# Side-chain replacements in a minibinder against a CoA-binding domain-containing protein

A lone tryptophan stands on a helix in the binding site of this CoA-binding domain-containing protein, among small nonpolar residues and several charged ones. The starting design was an 88-residue minibinder that met the site with strands and loops.

Target: MATQTTARNFFTLPLFASSGLAYLDYVDGSAVHAWYLSHGLDVTPINPGSSQVTVHKTDYATLPNLSALPSPRQTAVSIITPPAVTRAVLDEARKLGIPAVWMQPGTFDDAVLELALADGAFETVVYGDGGCGGEGWCVLVDGERALKEAGKL

Starting binder: MKLRAYIDLDYGPVIVHASDGSLPASFSLFEVDPDDPLKVTFYLPGSPRSKRTSIEDLLNDGWEIISRRDYKDPDLPSKIVRIELERR

Predicted complex (target, then binder):
């Protein structure tokens, strides 16, 4: 079960990635990436469907997948994809040695959780019920306290 | 169907998803009036990429707000509003 300590540990990593899909449902699906930028974190947007993401009129180049990350073993990944895509992202992340993942509400089902929580898959998994008010771990709601507790706010 | 919206009044991100997980979440980044979060625009979960709406528009289209919670911590920079809506 994810706890406040789980969320804090996620932010102890030096590098971050936001894993999303721009093609399915919206043009401006950059909210989580914007959150990282606003908090001064070193974040890389991952999007196989678009070569860039726009935040407040600035374009940021994306990488097509997690395999393109320069330092996956030092990178914590925020996951903002539907469950079917999340499964593929987790499978890739596990193979790359990515130590930490944060799955937003609505990004996982039981099959995805089985993969994420498998023994030895990840050091840190933020998921499920919890966070402020017990409503699920959302980086927009719970990220700042976790970041402050990690000494980075 | 129920929708849950998280609106960051300071940085502008909006996350909207169906509470039962039936549709992929939408993630939007538009300007937010902190005095009137009901006017913030966003994409509906599962909708075509060109369709923008707001909570005010949803209310006019038969949705009801069933809860609102404000997350204000004086030690943190962001103020977050969570709004749940249900269509009758």
């Amino acid at each position: 079960m994810a706890t406040q300590t789980t969320a804090r540990n996620f932010f102890t990593l030096p590098l971050f990635a936001s894993s999303g899909l721009a093609y399915l449902d919206y043009v401006d699906g950059s909210a989580v990436h914007a959150w990282y930028l606003s908090h001064g974190l070193d974040v890389t947007p991952i999007n196989p469907g678009s070569s860039q993401v726009t935040v407040h009129k600035t374009d940021y180049a994306t990488l097509p997948n997690l395999s393109a990350l320069p330092s996956p073993r030092q990178t914590a990944v925020s996951i903002i994809t539907p469950p079917a895509v999340t499964r593929a992202v987790l499978d890739e992340a596990r193979k790359l040695g990515i130590p930490a993942v944060w799955m937003q509400p609505g990004t996982f089902d039981d099959a995805v959780l089985e993969l994420a929580l498998a023994d030895g898959a990840f050091e840190t998994v933020v998921y499920g019920d919890g966070g402020c008010g017990g409503e699920g771990w959302c980086v927009l709601v719970d990220g700042e306290r976790a970041l402050k507790e990690a000494g980075k706010l | 169907m129920k929708l849950r919206a998280y609106i960051d009044l300071d940085y502008g991100p909006v996350i909207v998803h169906a509470s039962d997980g039936s549709l992929p979440a939408s993630f939007s980044l538009f300007e937010v009036d902190p005095d009137d979060p009901l006017k913030v625009t966003f994409y509906l979960p599962g909708s075509p990429r060109s369709k923008r709406t707001s909570i005010e528009d949803l209310l006019n289209d038969g949705w009801e707000i069933i809860s609102r919670r404000d997350y204000k911590d004086p030690d943190l920079p962001s103020k977050i509003v969570r709004i749940e809506l249900e269509r009758r």

Every structure and effect below was computed, with each outcome resting on a prediction of the interface and none on measurement. All replacements were in the binder. Each mutant was built from and compared with the reference, the best design up to that point.

1. Tyr11→Asp/Ile15→Val reduced predicted binding. From its loop, Tyr11 had rested against target Ser38 and His39, whereas the short, charged Asp only grazed target His56. Val15, on strand 2, still reached target Leu140 and added Cys138. Losing the ring was a plausible cause, but the replacements were not separated, and neither was kept.

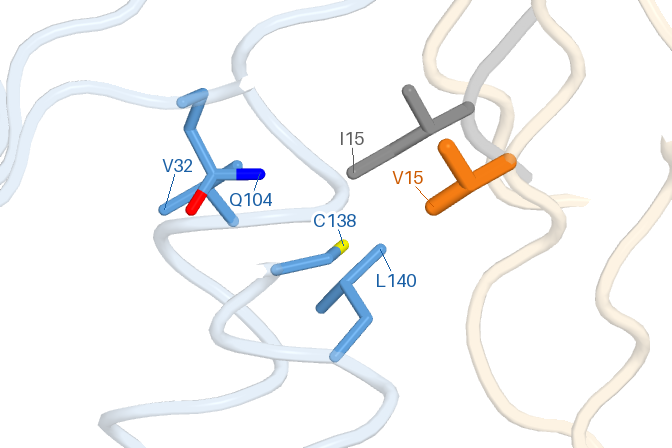
Ile15→Val near target Val32, Gln104, Cys138 and Leu140, with the old side chain gray, the new one orange and target residues blue. These views use one predicted model apiece and draw its polar contacts as dashes; some don't hold up in repeat predictions, and the text doesn't count them.

2. Arg69→Tyr left predicted binding about the same and was not adopted. Arg69, on strand 4, had formed a salt bridge with target Glu135, while Tyr found no steady partner. The bridge seemed dispensable here, perhaps because binder Arg82 also paired with that glutamate.

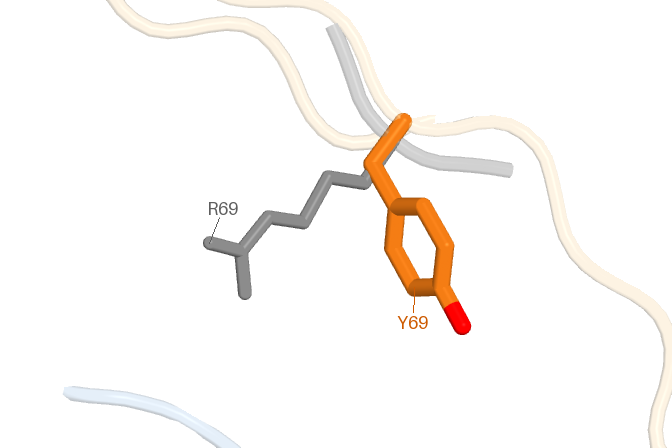
Arg69→Tyr, with the old binder laid onto the new pose and no target residue close enough to draw.

3. With Val14→Ser/Arg69→Gln, predicted binding was reduced, so the reference stood. Position 14, on strand 2, only brushed target Ala31 and Leu140 in either form. Gln69 gave up the bridge to target Glu135, but so had Tyr without evident cost. Suspicion therefore fell partly on Ser14, since serine favors strands less than valine does.

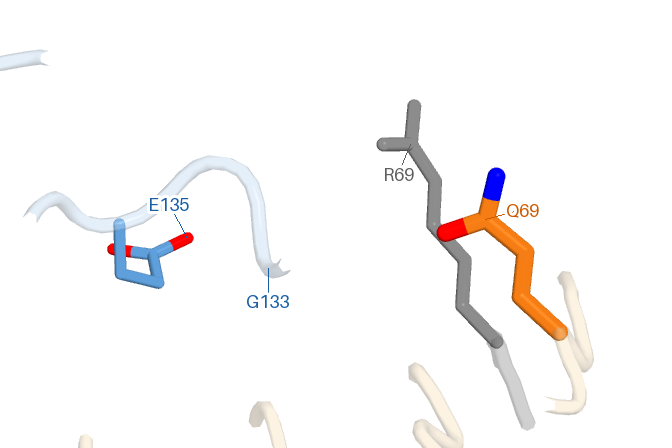
Arg69→Gln near target Gly133 and Glu135.

4. Pro13→Phe/Ser47→Thr left predicted binding essentially unchanged, and the pair was set aside. On strand 2, Phe13 reached target Trp35 but surrendered proline's contacts with Ala31 and Leu140, possibly an even trade. Loop residue 47 lost only a glancing contact with target Asp25.

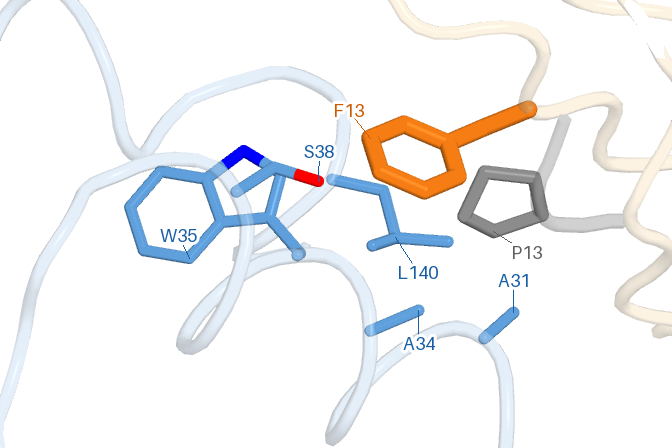
Pro13→Phe near target Ala31, Trp35 and Leu140.

5. Phe27→Gln/Ser28→Ile, both on strand 3, improved predicted binding and became the reference. Phe27 had lain against target Val32 and Ile80. In a shifted pose, Gln27 retained target Ile80 and hydrogen-bonded to Ser30 and the backbone of Ala31 and Val32, something a phenyl ring cannot do. Ile28 met target Asp28, where Ser had only skimmed Ala31. This mutant alone could not apportion the gain.

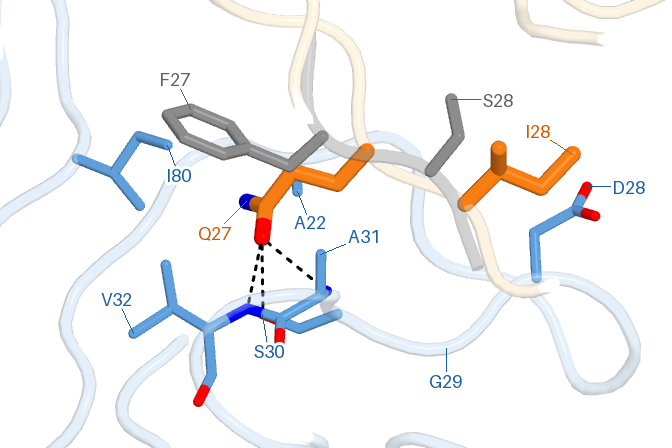
Phe27→Gln/Ser28→Ile near target Asp28, Ser30, Ala31, Val32 and Ile80.

6. Tyr11→Phe/Ile15→Leu reduced predicted binding and was dropped. Phe11 preserved the ring's contacts with target Ser38 and His39. Ile15 had nestled among target Ala31, Ile80 and Leu140, but Leu made only faint contact with Gln104, Cys138 and Leu140. The contacts pointed to side-chain shape at 15, although the missing hydroxyl at 11 could not be excluded.

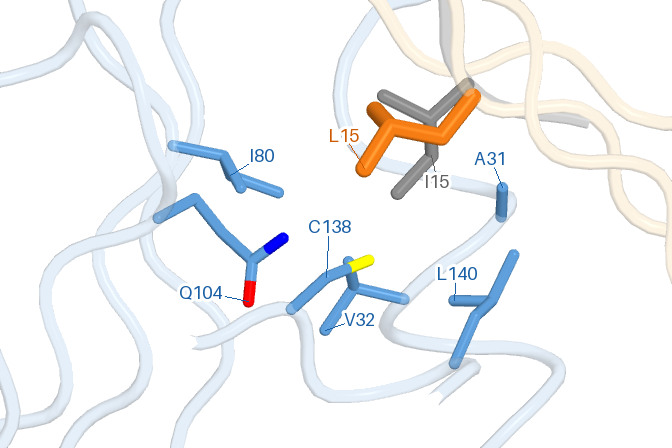
Ile15→Leu near target Ala31, Ile80, Gln104, Cys138 and Leu140.

7. Predicted binding was sharply reduced by Ile15→Ala/Ile80→Val, and both isoleucines stayed. Ala15 fell short of target Ala31 and Ile80, while binder Val80, on strand 5, scarcely reached target Leu140 and Val141. Shortening both side chains probably left this hydrophobic patch poorly covered.

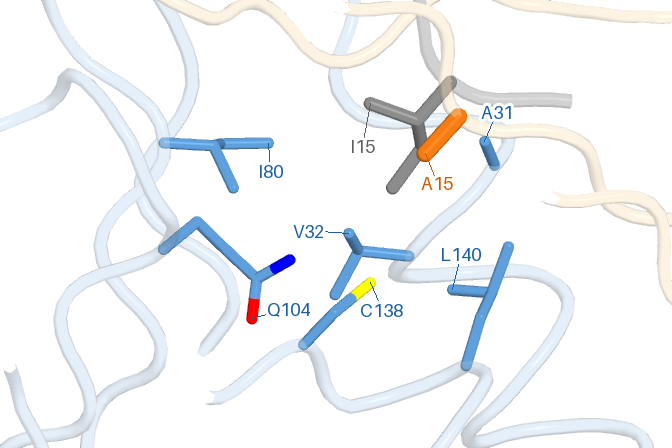
Ile15→Ala near target Ala31, Ile80, Cys138 and Leu140.

8. Arg69→Glu/Ser78→Leu greatly reduced predicted binding and was discarded. No reliable pose emerged, so only the old contacts offered clues. Loop residue Ser78 had hydrogen-bonded to target Glu144 through both backbone and side chain, and leucine has no hydroxyl to offer. Glu69 would also have set a negative charge near target Glu135, potentially more costly than merely removing the arginine.

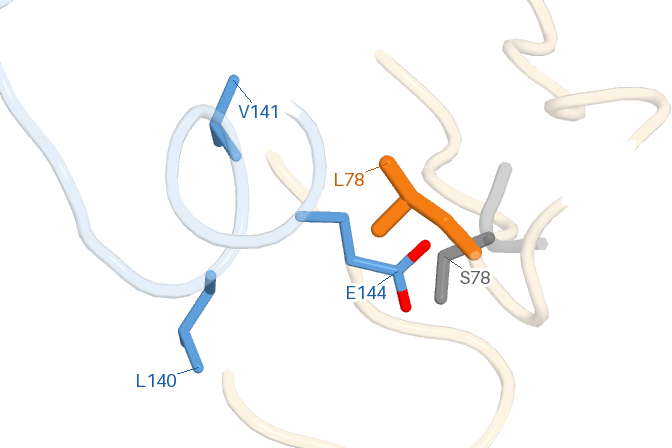
Ser78→Leu near target Leu140, Val141 and Glu144.

9. Gln27→Leu reduced predicted binding, so glutamine remained. Leu touched target Leu24, Ser30 and Ile80 but lost the hydrogen bonds to Ser30 and the backbone of Ala31 and Val32. This single replacement suggested that the amide mattered more than hydrophobic bulk.

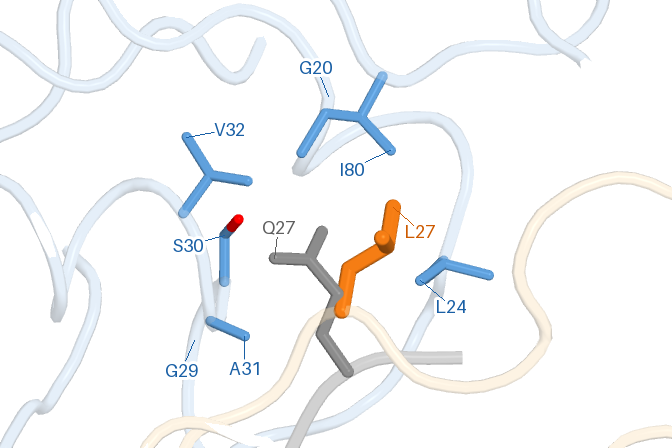
Gln27→Leu near target Leu24, Ser30, Ala31, Val32 and Ile80.

10. After Pro77→Glu, predicted binding was greatly reduced, and proline was retained. This loop residue had leaned on target Glu144 and Leu153. Glu77 gained a backbone hydrogen bond to Glu144 but lost the packing and brought like charges together. Repulsion and a less rigid loop were both likely contributors.

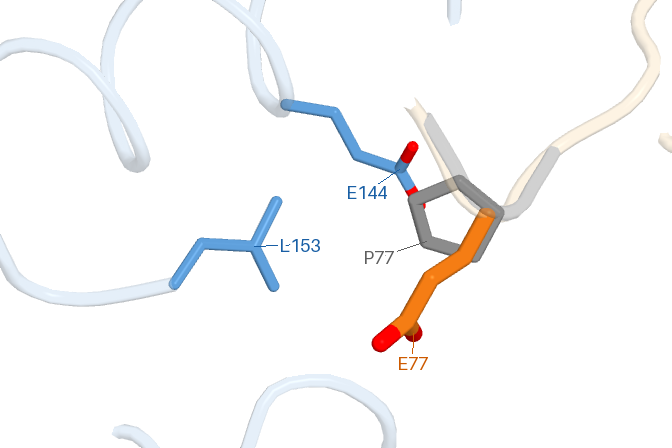
Pro77→Glu near target Glu144 and Leu153.

11. Pro13→Leu/Pro48→Asp improved predicted binding, and both were carried forward. Leu13 kept proline's contacts with target Ala31 and Leu140 and added Trp35, spanning a nonpolar surface that Phe had only partly covered in mutant 4. Loop residue 48 had no lasting target contact before or after. Leu13 was thus the likelier source of the gain, though it was not tested alone.

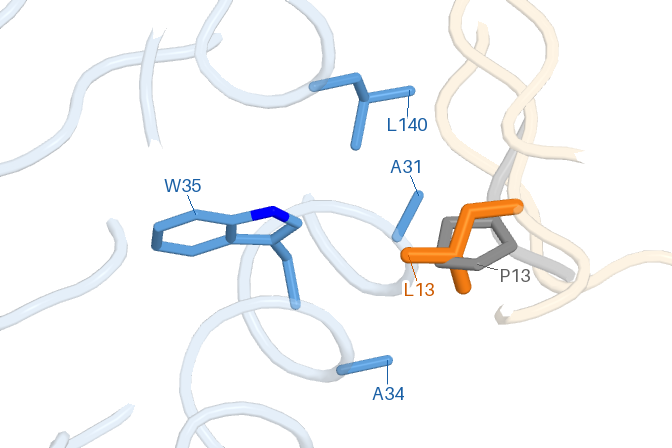
Pro13→Leu near target Ala31, Ala34, Trp35 and Leu140.

12. His17→Asp/Pro24→Leu strongly reduced predicted binding and was not kept. His17, on strand 2, had lain against target Gln104 and Pro105 and hydrogen-bonded to the latter's backbone, whereas Asp held no steady contact. Loop residue 24 left target Ile80 and merely brushed Asp25 and Tyr26. The pose moved as well, so the loss could not be assigned to one position.

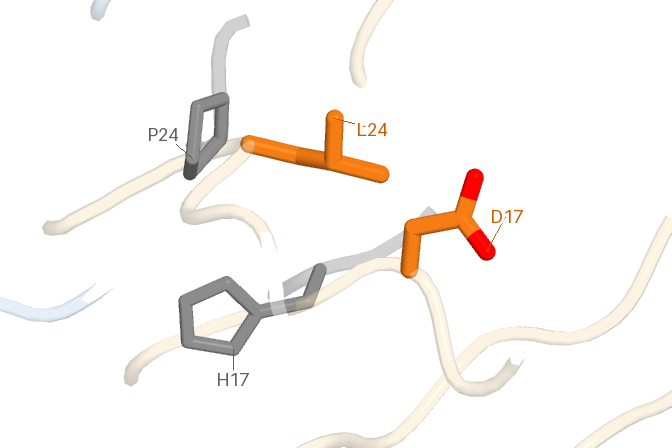
His17→Asp/Pro24→Leu, with the old binder laid onto the new pose and no target residue close enough to draw.

13. Ile28→Ser improved predicted binding and gave a new reference. Ile28 had by then been touching target Ala34 and Val55, while the restored Ser only skimmed Ala31, so the local contacts did not explain the gain. Nearby, binder Pro24 settled against target Pro82 and binder Ala25 against target Ile80, hinting at a better-seated loop. The reversal also pointed to Gln27 as the useful part of mutant 5.

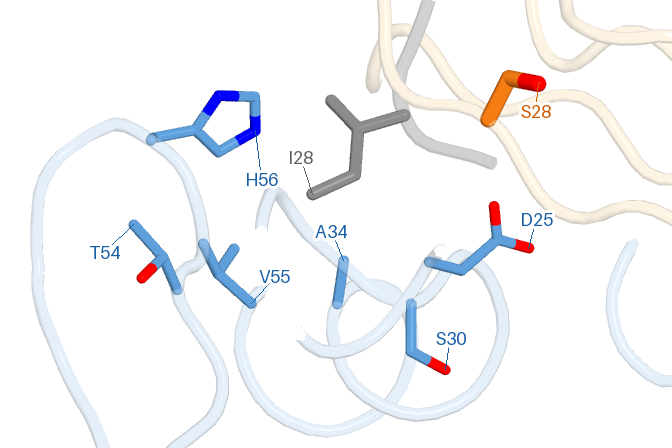
Ile28→Ser near target Ala34, Thr54, Val55 and His56.

14. Leu13→Phe/Tyr71→Ile reduced predicted binding severely, leaving the reference in place. This time Phe13 matched leucine's contacts with target Ala31, Trp35 and Leu140. On strand 4, however, Tyr71 had covered target Cys132, Gly133 and Val141, and Ile reached only Cys132. The missing ring was the more probable cause.

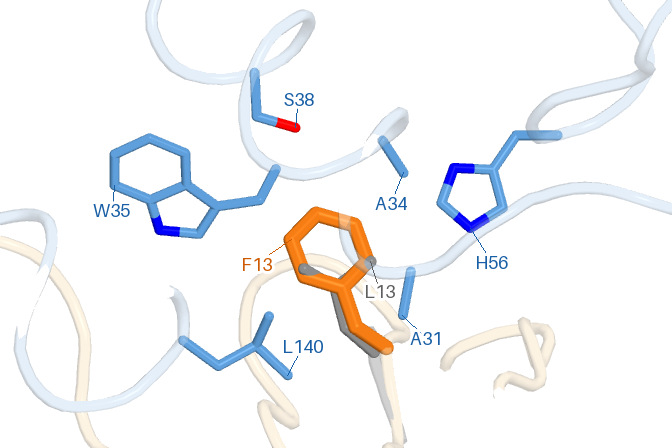
Leu13→Phe near target Ala31, Trp35 and Leu140.

15. For Tyr6→Arg/Asp75→Leu, predicted binding was greatly reduced, and neither was retained. The complex could not be modelled with confidence. Tyr6, on strand 1, had covered target Cys138 and Val141, a nonpolar spot presumably ill suited to arginine. Loop residue Asp75 had only grazed target Lys148, though losing that opposite charge may also have counted.

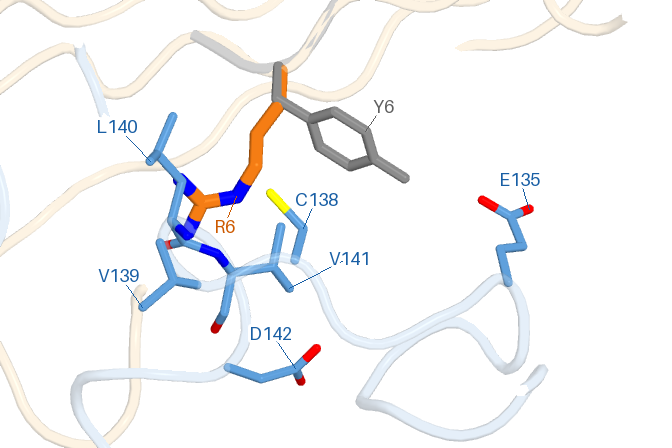
Tyr6→Arg near target Glu135, Cys138 and Val141, with the mutant laid onto the earlier design's pose.

16. Tyr71→Ala greatly reduced predicted binding, so tyrosine stayed. Ala lost contact with target Cys132, Gly133 and Val141, and binder residues 6, 15 and 17 also lost contacts. This isolated replacement supported the reading of mutant 14, with the broad ring apparently steadying the wider interface.

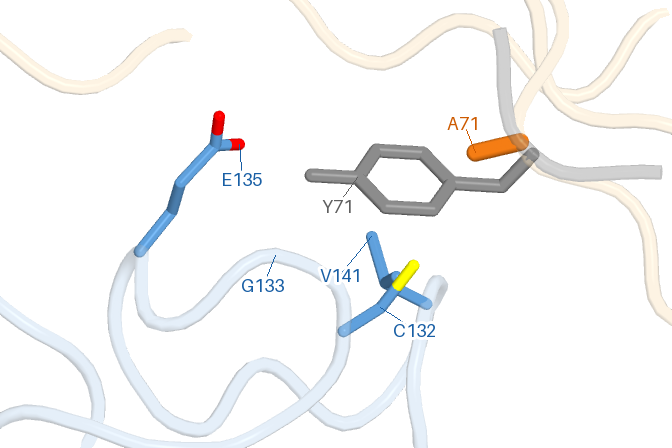
Tyr71→Ala near target Cys132, Gly133, Glu135 and Val141.

17. Ile15→Lys/Leu76→Ile strongly reduced predicted binding and was not adopted. The model found no dependable pose. Lys15 would have placed a charge among target Ala31, Ile80 and Leu140. Loop residue Leu76 had fitted against target Glu144, Arg145 and Lys148, a fit that the differently branched Ile may have disturbed.

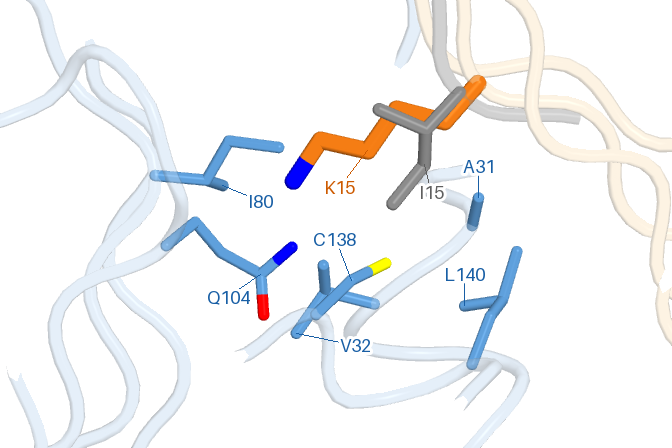
Ile15→Lys near target Ala31, Ile80 and Leu140, with the mutant laid onto the earlier design's pose.

The best design overall was mutant 13, which differed from the start by Pro13→Leu/Phe27→Gln/Pro48→Asp. Its predicted binding was greatly improved over the start, and its interface was modelled with confidence.

Final binder: MKLRAYIDLDYGLVIVHASDGSLPASQSLFEVDPDDPLKVTFYLPGSDRSKRTSIEDLLNDGWEIISRRDYKDPDLPSKIVRIELERR

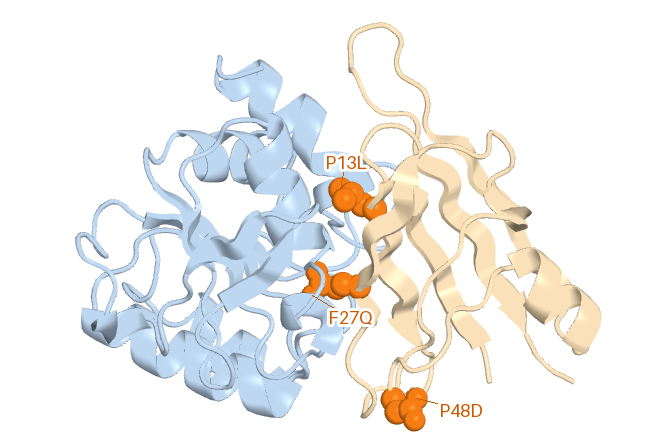
The final complex, with the target pale blue, the binder pale orange and the side chains that differ from the start as orange spheres.

The predictions favored a well-fitted hydrophobic center around target Leu140 and Val141. On the binder, this meant Leu13 reaching target Trp35, isoleucine at 15 and 80, and tyrosine at 6 and 71, with Tyr71 the best supported. Beside this center they favored glutamine at 27, hydrogen-bonding to target residues 30 to 32, and serine over isoleucine at 28. Pro77 suited the surface by target Glu144 and Leu153. Tyr11, His17, Pro24, Leu76 and Ser78 also appeared worth keeping, though each was changed only as part of a pair, while the Arg69 salt bridge seemed optional. The predictions disfavored shrinking the central side chains, putting charge into nonpolar patches, removing the amide at 27, and placing acidic residues at 77 or, less certainly, 69, next to the target's glutamates.